User: How does this antibody Fv sit on its target, a helix-turn-helix protein from Bacillota?

Target: MIQERKVHENVELIRVAKGVTKKYIADKLGLSLQGYRHIGNGAVSLDVERLKIIADALGEDVKIFFKSELTDEVINRINNSIHNK

Starting design: VH: QVQLVQSGAEVKKPGSSVKVSCKASGGSFNKLPVGWVRQAPGQGLEWVGSVAPVNGGTNYARKFQGRVTITADKSSNIAYMELTSLRFEDTAVYYCARPLLIIDTLLNKRPVIAMYVWGQGTTVTVSS VL: QSALTQPPSASGSPGQSVTISCTGTYNDDGYFGRFSWYQQHAGKVPKLMIFEYKLDRSGVPDRFSGSKSGNTASLTVSGLQAEDEADYYCSSSDEDGVTSVFGGGTKLTVL

This is the structural model for those sequences.
Amino acid sequence: MIQERKVHENVELIRVAKGVTKKYIADKLGLSLQGYRHIGNGAVSLDVERLKIIADALGEDVKIFFKSELTDEVINRINNSIHNK
Amino acid sequence: QVQLVQSGAEVKKPGSSVKVSCKASGGSFNKLPVGWVRQAPGQGLEWVGSVAPVNGGTNYARKFQGRVTITADKSSNIAYMELTSLRFEDTAVYYCARPLLIIDTLLNKRPVIAMYVWGQGTTVTVSS
Amino acid sequence: QSALTQPPSASGSPGQSVTISCTGTYNDDGYFGRFSWYQQHAGKVPKLMIFEYKLDRSGVPDRFSGSKSGNTASLTVSGLQAEDEADYYCSSSDEDGVTSVFGGGTKLTVL
């Protein structure tokens, strides 16, 4: 059974893979660090306008965060470029 | 077969600055974070900071805040670490490193950055 | 801030197994990250050996394995060989996930 991840979970995977701090994202959203932590852990819902800002900050098309398969493809490209490409 | 090649050894006086370079070759550099780790003689590894080339964002260990600047030049595949107001205790080998993230859908969903590719190290000696 | 505690030294005879521990001393929200292990021979650069469990990477012998229980990670070297004599560092991430934290290191001596 393949289980789709939530959007905020896909955001956190890409953020870490690209080395971007939670503080940087919080600043882009006009939030405190704790404000972003609540979004990243799913305690506060992530609205579409904030997601667009996050996607721009991470240099990705917003669509990848809606589908775990697309998120995984980005991460695999990143890891493969380190490993052997 | 990504390689990281660092600039040569430096001897500096207290109060001066050093800028160490780290060039990536043999692979893609421009979207991946670069970390800096140092090791004083006879001591362990100590994380200094990192830069995310995607946005130029930096993250510094608290102990270095205000004295370190880490940058990345995506067009040349070179990252830099500059340390100012040098002290005797800054004598160390400075390494650049590229992290690896492994997707693991089991258990913990917490990503961990592990430093997979290491530069050869740059010895910085601070002496009067 | 997080700290990782390792024994300063460990030793074993060729063919024996040695286990090196790494314990986190701060873990306030369950954000304690997954462990990794680095090997460093004298005068050489560190080499990533283990990410909680054995990485599927060339150059890491099968006799190296990792495990974790709670906030304690263990690196086990079975069938100890002379070339295993080195310093070993555990590492984990800070709560943010993008900052590395290193243990103080363990000097492994092969008797």
């Amino acid at each position: 059974m393949i289980q789709e991840r939530k959007v905020h979970e896909n955001v956190e995977l890409i953020r870490v893979a690209k080395g971007v701090t939670k503080k940087y994202i919080a600043d882009k959203l006009g939030l405190s660090l704790q404000g972003y932590r609540h979004i990243g852990n799913g305690a506060v819902s992530l609205d579409v306008e904030r997601l667009k800002i996050i996607a721009d900050a991470l240099g990705e098309d917003v669509k990848i965060f809606f589908k775990s398969e697309l998120t995984d493809e980005v991460i695999n490209r990143i890891n493969n470029s380190i490993h052997n490409k | 077969q990504v390689q990281l090649v660092q600039s040569g050894a430096e001897v500096k006086k207290p109060g001066s600055s050093v800028k160490v370079s780290c060039k990536a070759s043999g692979g893609s550099f421009n979207k991946l974070p670069v970390g800096w780790v140092r090791q004083a003689p006879g001591q362990g590894l100590e994380w200094v900071g990192s830069v995310a080339p995607v946005n130029g964002g930096t993250n510094y260990a608290r102990k270095f805040q205000g004295r370190v600047t880490i940058t990345a030049d995506k067009s040349s595949n070179i990252a830099y670490m500059e340390l100012t107001s040098l002290r005797f205790e800054d004598t160390a080998v400075y390494y650049c490193a590229r992290p690896l993230l492994i997707i693991d859908t089991l258990l913990n969903k917490r990503p961990v950055i592990a430093m997979y590719v290491w530069g050869q190290g740059t010895t910085v000696t601070v002496s009067s | 801030q997080s700290a990782l505690t390792q024994p300063p030294s460990a030793s074993g005879s060729p063919g024996q197994s040695v286990t090196i521990s790494c314990t986190g001393t701060y873990n306030d929200d369950g954000y304690f990250g997954r462990f990794s292990w680095y090997q460093q021979h004298a005068g050489k650069v560190p080499k990533l050996m283990i990410f909680e469990y054995k990485l599927d990477r060339s150059g890491v012998p099968d006799r190296f394995s990792g495990s974790k229980s709670g906030n304690t990670a263990s690196l086990t070297v079975s069938g100890l060989q002379a070339e295993d004599e080195a310093d070993y560092y555990c590492s984990s991430s800070d709560e943010d996930g993008v900052t590395s934290v290193f243990g103080g290191g363990t000097k492994l001596t092969v008797l």

Reply: Every structure and outcome here is computed, and nothing is measured. Numbering runs sequentially along each chain.

Heavy-chain CDR-H3 lies against target L13, V16, A17, I75 and N79, and reaches I82 and H83. CDR-H1 and CDR-H2 meet the target's K18–T21 turn, while light-chain E95 and D96 form salt bridges with target R15, K22 and R37.

User: What does heavy-chain N55W/L101R do?

Reply: N55 rests on target Y24, and L101 contacts target A17 and I75, with a backbone hydrogen bond to N79. This mutant ranks lower. The pose shifts, W55 meets target K18, and R101 only grazes the surface. Arginine probably suits this nonpolar patch poorly, though either swap could be responsible.

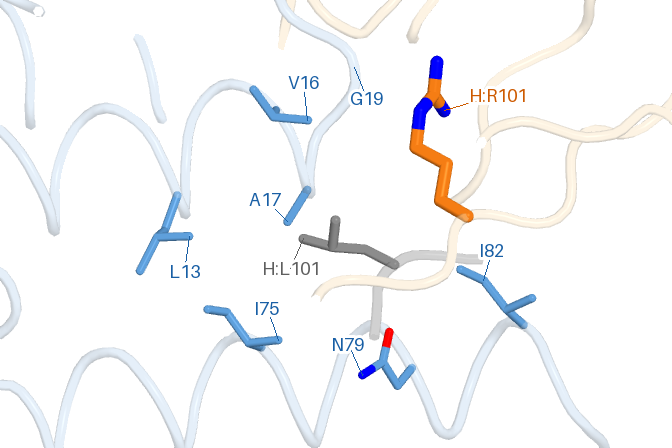
Heavy-chain L101R near target A17, I75 and N79, with the old side chain gray, the new one orange and target residues blue. Each close-up shows one of several predicted models, with close polar atoms joined by dashes; the text follows the consensus of the predictions, so the two can differ.

User: And heavy-chain A52W/T58H?

Reply: A52 sits against target G19 and V20, while T58 brushes target T21. The mutant ranks far lower, and no reliable pose emerges. Tryptophan may be too large beside the turn, but the histidine's effect cannot be separated.

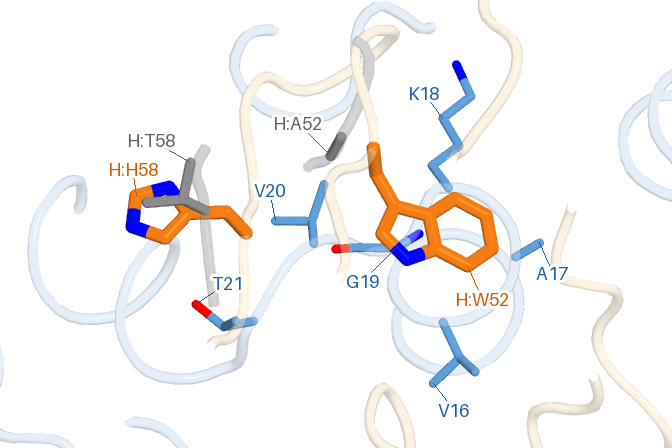
Heavy-chain A52W/T58H laid onto the earlier pose, near target G19, V20 and T21.

User: What about heavy-chain G27K with light-chain V98L?

Reply: G27 has no lasting contact, and V98 touches target V16, G19 and T21. The ranking is essentially unchanged, so the starting design stays. K27 also finds no partner, and L98 keeps only G19. New contacts elsewhere, including heavy-chain L101 with target V16, may compensate.

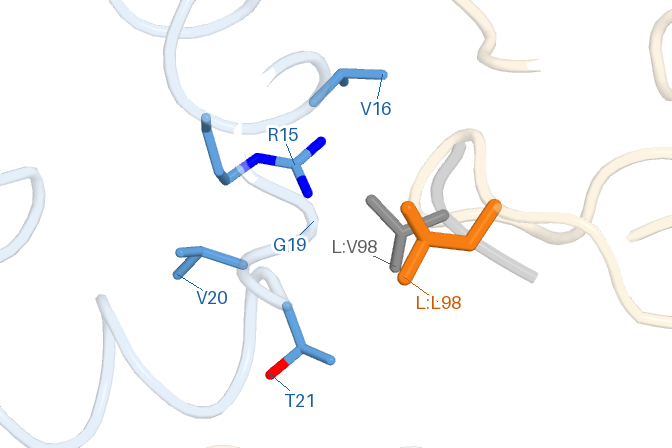
Light-chain V98L beside target V16, G19 and T21.

User: How does heavy-chain I102M with light-chain V98I fare?

Reply: I102 skims target N79, and V98 lies on target V16, G19 and T21. The modelled interface improves, making this the running best. I98 keeps those contacts, M102 has no steady partner, and heavy-chain L101 and P111 gain target L13 and E12, respectively. Isoleucine may add bulk while preserving valine's branched shape, but neither swap is tested alone.

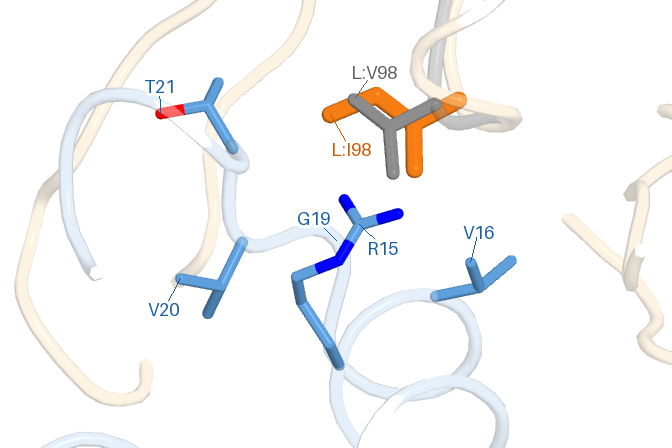
Light-chain V98I against target V16, G19 and T21.

User: From there, what does heavy-chain R110S/I113F do?

Reply: R110 is near the like-charged target K22, and I113 now only grazes target V16. The pair is predicted to destabilize the complex greatly. S110 has no stable contact and F113 reaches V16, but light-chain I98 loses V16 and the recent L101 and P111 gains vanish. The ring may crowd its neighbours, or R110 may have a structural role.

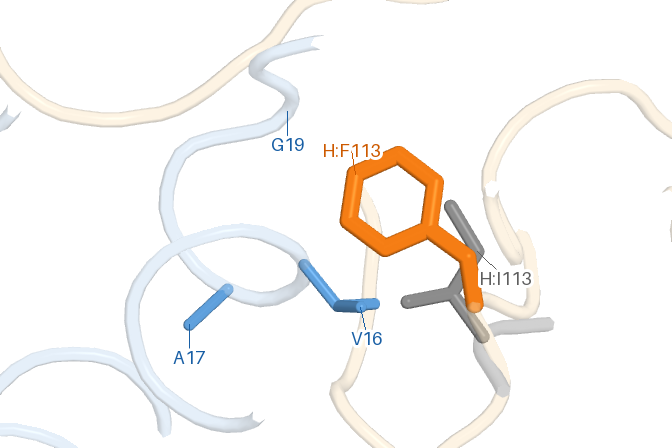
Heavy-chain I113F near target V16, A17 and G19.

User: What happens with heavy-chain N55V/L101Q?

Reply: N55 touches target Y24, while L101 covers target L13, V16, A17 and I75. The modelled interface deteriorates. V55 keeps Y24, and Q101 adds hydrogen bonds to the target backbone at L13 and A17 but loses V16 and I75. Those bonds may not repay the lost nonpolar packing, although V55 could contribute too.

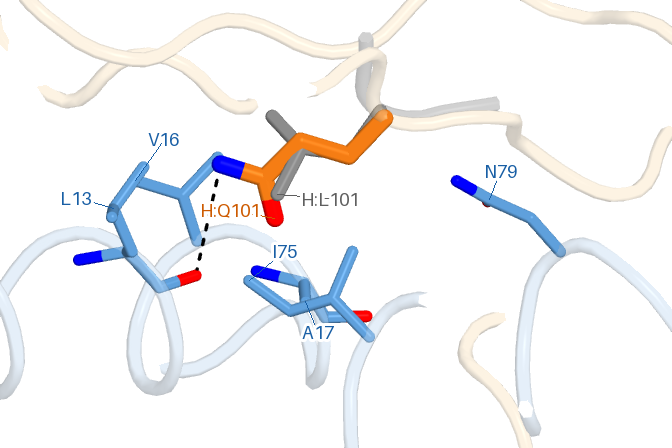
Heavy-chain L101Q among target L13, V16, A17 and I75.

User: And heavy-chain I113L?

Reply: I113 makes only glancing contact with target V16. This mutant ranks higher and becomes the running best. L113 settles against V16, although heavy-chain L101 loses target L13. Branching farther from the backbone probably lets leucine fit better at the same size.

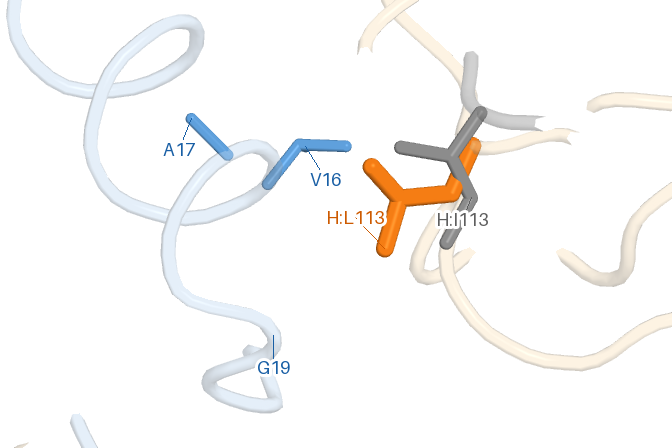
Heavy-chain I113L beside target V16.

User: What about heavy-chain P33I/L113Y?

Reply: P33 lies against target K18 and G19, and L113 against target V16. The modelled interface deteriorates sharply. I33 keeps only G19. Y113 hydrogen-bonds to the target backbone at V16 and A17, but neighbouring CDR-H3 contacts disappear. A ring may again be too bulky, and losing proline could also loosen CDR-H1.

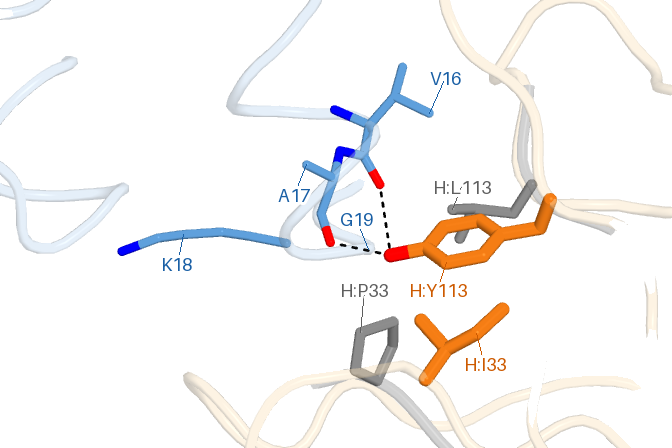
Heavy-chain P33I/L113Y near target V16, A17, K18 and G19.

User: How does heavy-chain G27Q/V117I compare?

Reply: G27 brushes target S81, and V117 brushes target I82. It ranks about level with the running best, which stays. Q27 has no steady partner and I117 still only skims I82, so both seem peripheral here.

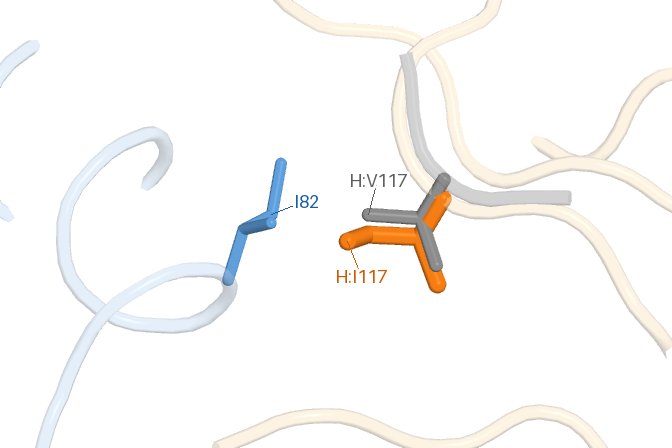
Heavy-chain V117I near target I82.

User: And heavy-chain N59W/Y116F?

Reply: N59 contacts target T21, and Y116 contacts target I82. Together the swaps are predicted to destabilize the complex. Both contacts survive and F116 adds target H83, while light-chain D96 loses its packing against target K22. The contacts do not clearly explain the drop.

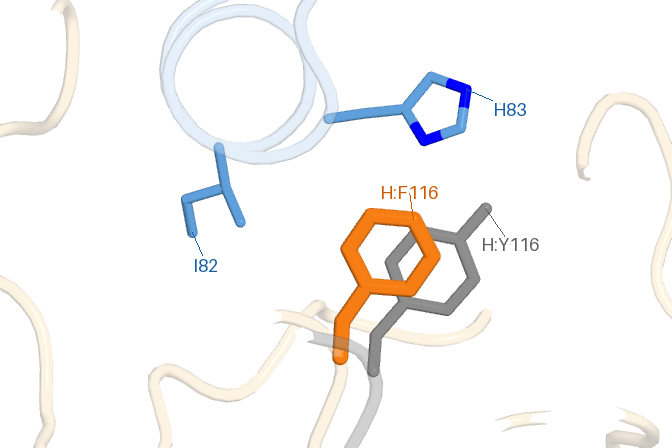
Heavy-chain Y116F beside target I82 and H83.

User: What does light-chain G97V do?

Reply: G97 lightly touches target V16. The mutant ranks much lower. V97 only grazes target T21, heavy-chain N59 loses T21, and light-chain E95 loses packing against target R37. Glycine probably permits a loop shape that valine cannot easily adopt.

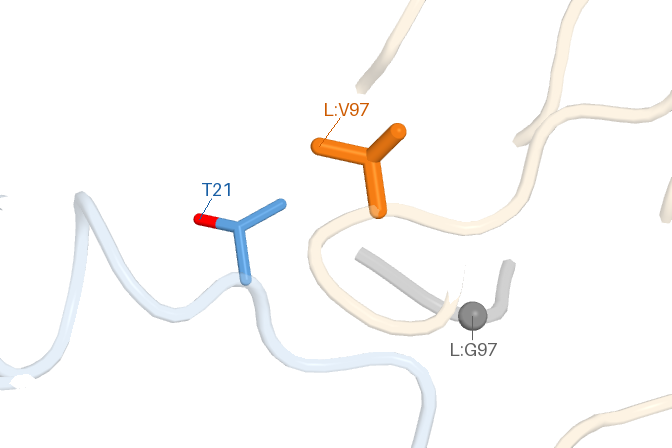
Light-chain G97V near target T21, with the old binder laid onto the new pose.

User: What about light-chain D96L?

Reply: D96 makes a salt bridge and a backbone hydrogen bond with target R15, touches T21 and K22, and hydrogen-bonds to K22's backbone. A large destabilization of the complex is predicted. Of these contacts, L96 retains only the backbone bond to R15. Leucine is similar in shape but uncharged, so the carboxylate is probably what matters.

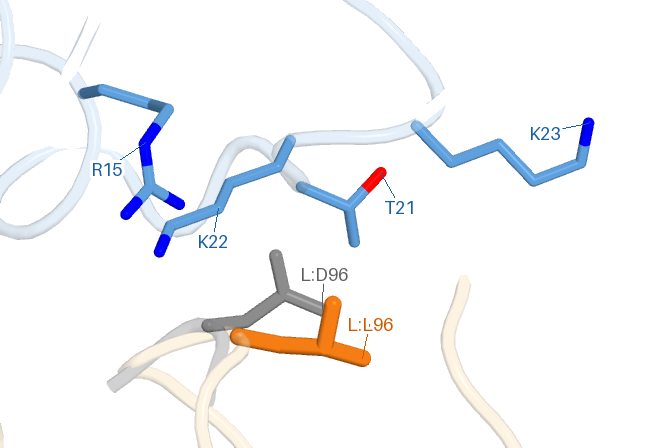
Light-chain D96L near target R15, T21 and K22.

User: And heavy-chain A52K?

Reply: A52 nestles against target G19 and V20. The modelled interface deteriorates badly. The pose moves, K52 scarcely reaches either residue, and heavy-chain V54, N55 and N59 lose contacts. Together with the tryptophan mutant, this suggests room for only a small side chain.

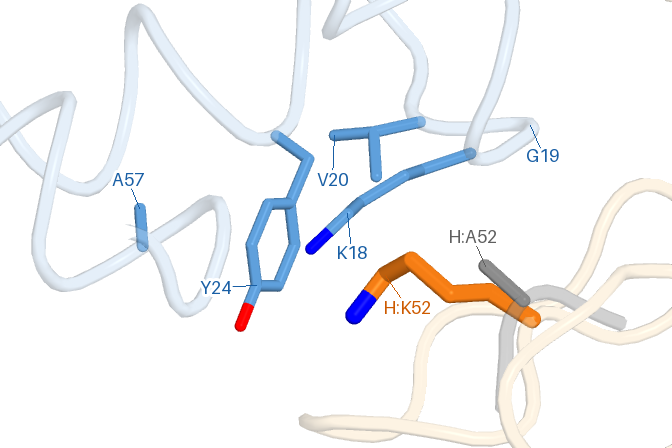
Heavy-chain A52K near target K18, G19 and V20.

User: How does heavy-chain L107V fare?

Reply: L107 leans on target R5. The ranking hardly moves, and the running best stays. V107 merely brushes target Q3, so the R5 contact appears dispensable.

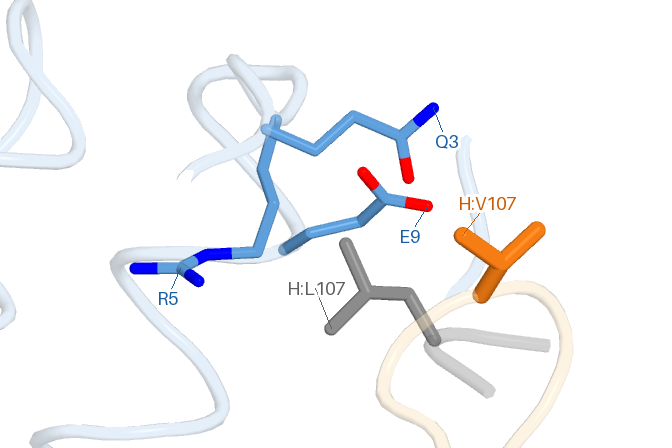
Heavy-chain L107V near target Q3 and R5.

User: What about heavy-chain L32I with light-chain D96W?

Reply: L32 touches target I78, and D96 holds its polar network with target R15 and K22. This mutant ranks far lower. I32 keeps I78 and adds I82, but W96 only rests against K22. Losing the carboxylate is the likely cause, as with D96L, though I32's effect is not isolated.

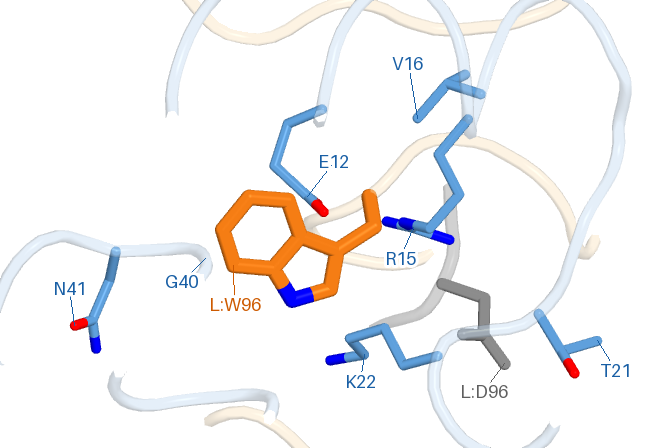
Light-chain D96W near target R15, T21 and K22.

User: And light-chain I98Y?

Reply: I98 now lies along target G19, V20 and T21. The swap is predicted to destabilize the complex. Y98 hydrogen-bonds to the target backbone at G19 and V20, but packing is lost at heavy-chain N59 and P111 and light-chain D96. The ring probably displaces neighbours that valine and isoleucine accommodate.

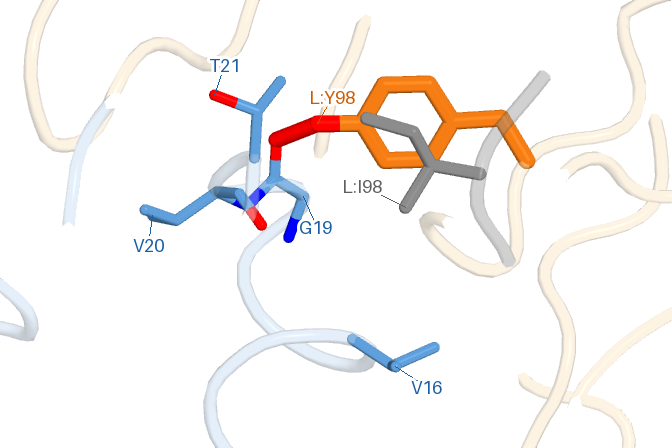
Light-chain I98Y beside target G19, V20 and T21.

User: What does heavy-chain K31E do?

Reply: K31 grazes target K18, another positive residue. The swap is predicted to stabilize the complex and is carried forward. E31 forms salt bridges with target K18 and R77 and rests against I78. That attraction apparently outweighs the nearby negative target E60 and a few lost contacts elsewhere.

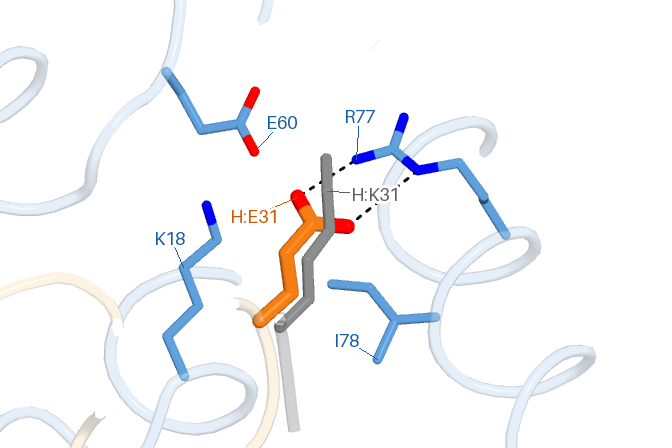
Heavy-chain K31E among target K18, E60, R77 and I78.

User: Which design is best overall?

Reply: The one carrying heavy-chain K31E/I102M/I113L and light-chain V98I. It ranks far higher than the start, and its interface is confidently predicted.

Final design: VH: QVQLVQSGAEVKKPGSSVKVSCKASGGSFNELPVGWVRQAPGQGLEWVGSVAPVNGGTNYARKFQGRVTITADKSSNIAYMELTSLRFEDTAVYYCARPLLMIDTLLNKRPVLAMYVWGQGTTVTVSS VL: QSALTQPPSASGSPGQSVTISCTGTYNDDGYFGRFSWYQQHAGKVPKLMIFEYKLDRSGVPDRFSGSKSGNTASLTVSGLQAEDEADYYCSSSDEDGITSVFGGGTKLTVL

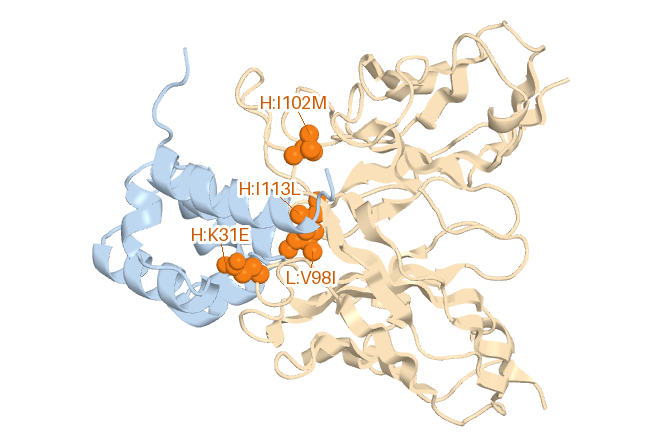
The final complex, with the target pale blue, the binder pale orange and side chains that differ from the start as orange spheres.

User: What does this target want from a binder?

Reply: The predictions favor a nonpolar centre flanked by acidic residues. Heavy-chain L101 and L113 supply aliphatic packing on the patch formed by target V16, A17 and I75, while heavy-chain L32 and Y116 cover target I78, I82 and H83. Light-chain D96 pairs with target R15, light-chain E95 with target K22 and R37, and heavy-chain E31 with target K18 and R77.

Around the target's G19–T21 turn, the predictions favor a small residue at heavy-chain 52, glycine at light-chain 97 and a medium aliphatic residue such as isoleucine at light-chain 98.

They argue against removing the D96 carboxylate or crowding that turn with long or aromatic side chains. Polar residues at heavy-chain 101 and rings at heavy-chain 113 also look unfavorable, though that evidence comes only from paired swaps. Extra backbone hydrogen bonds do not appear to make up for disturbed packing.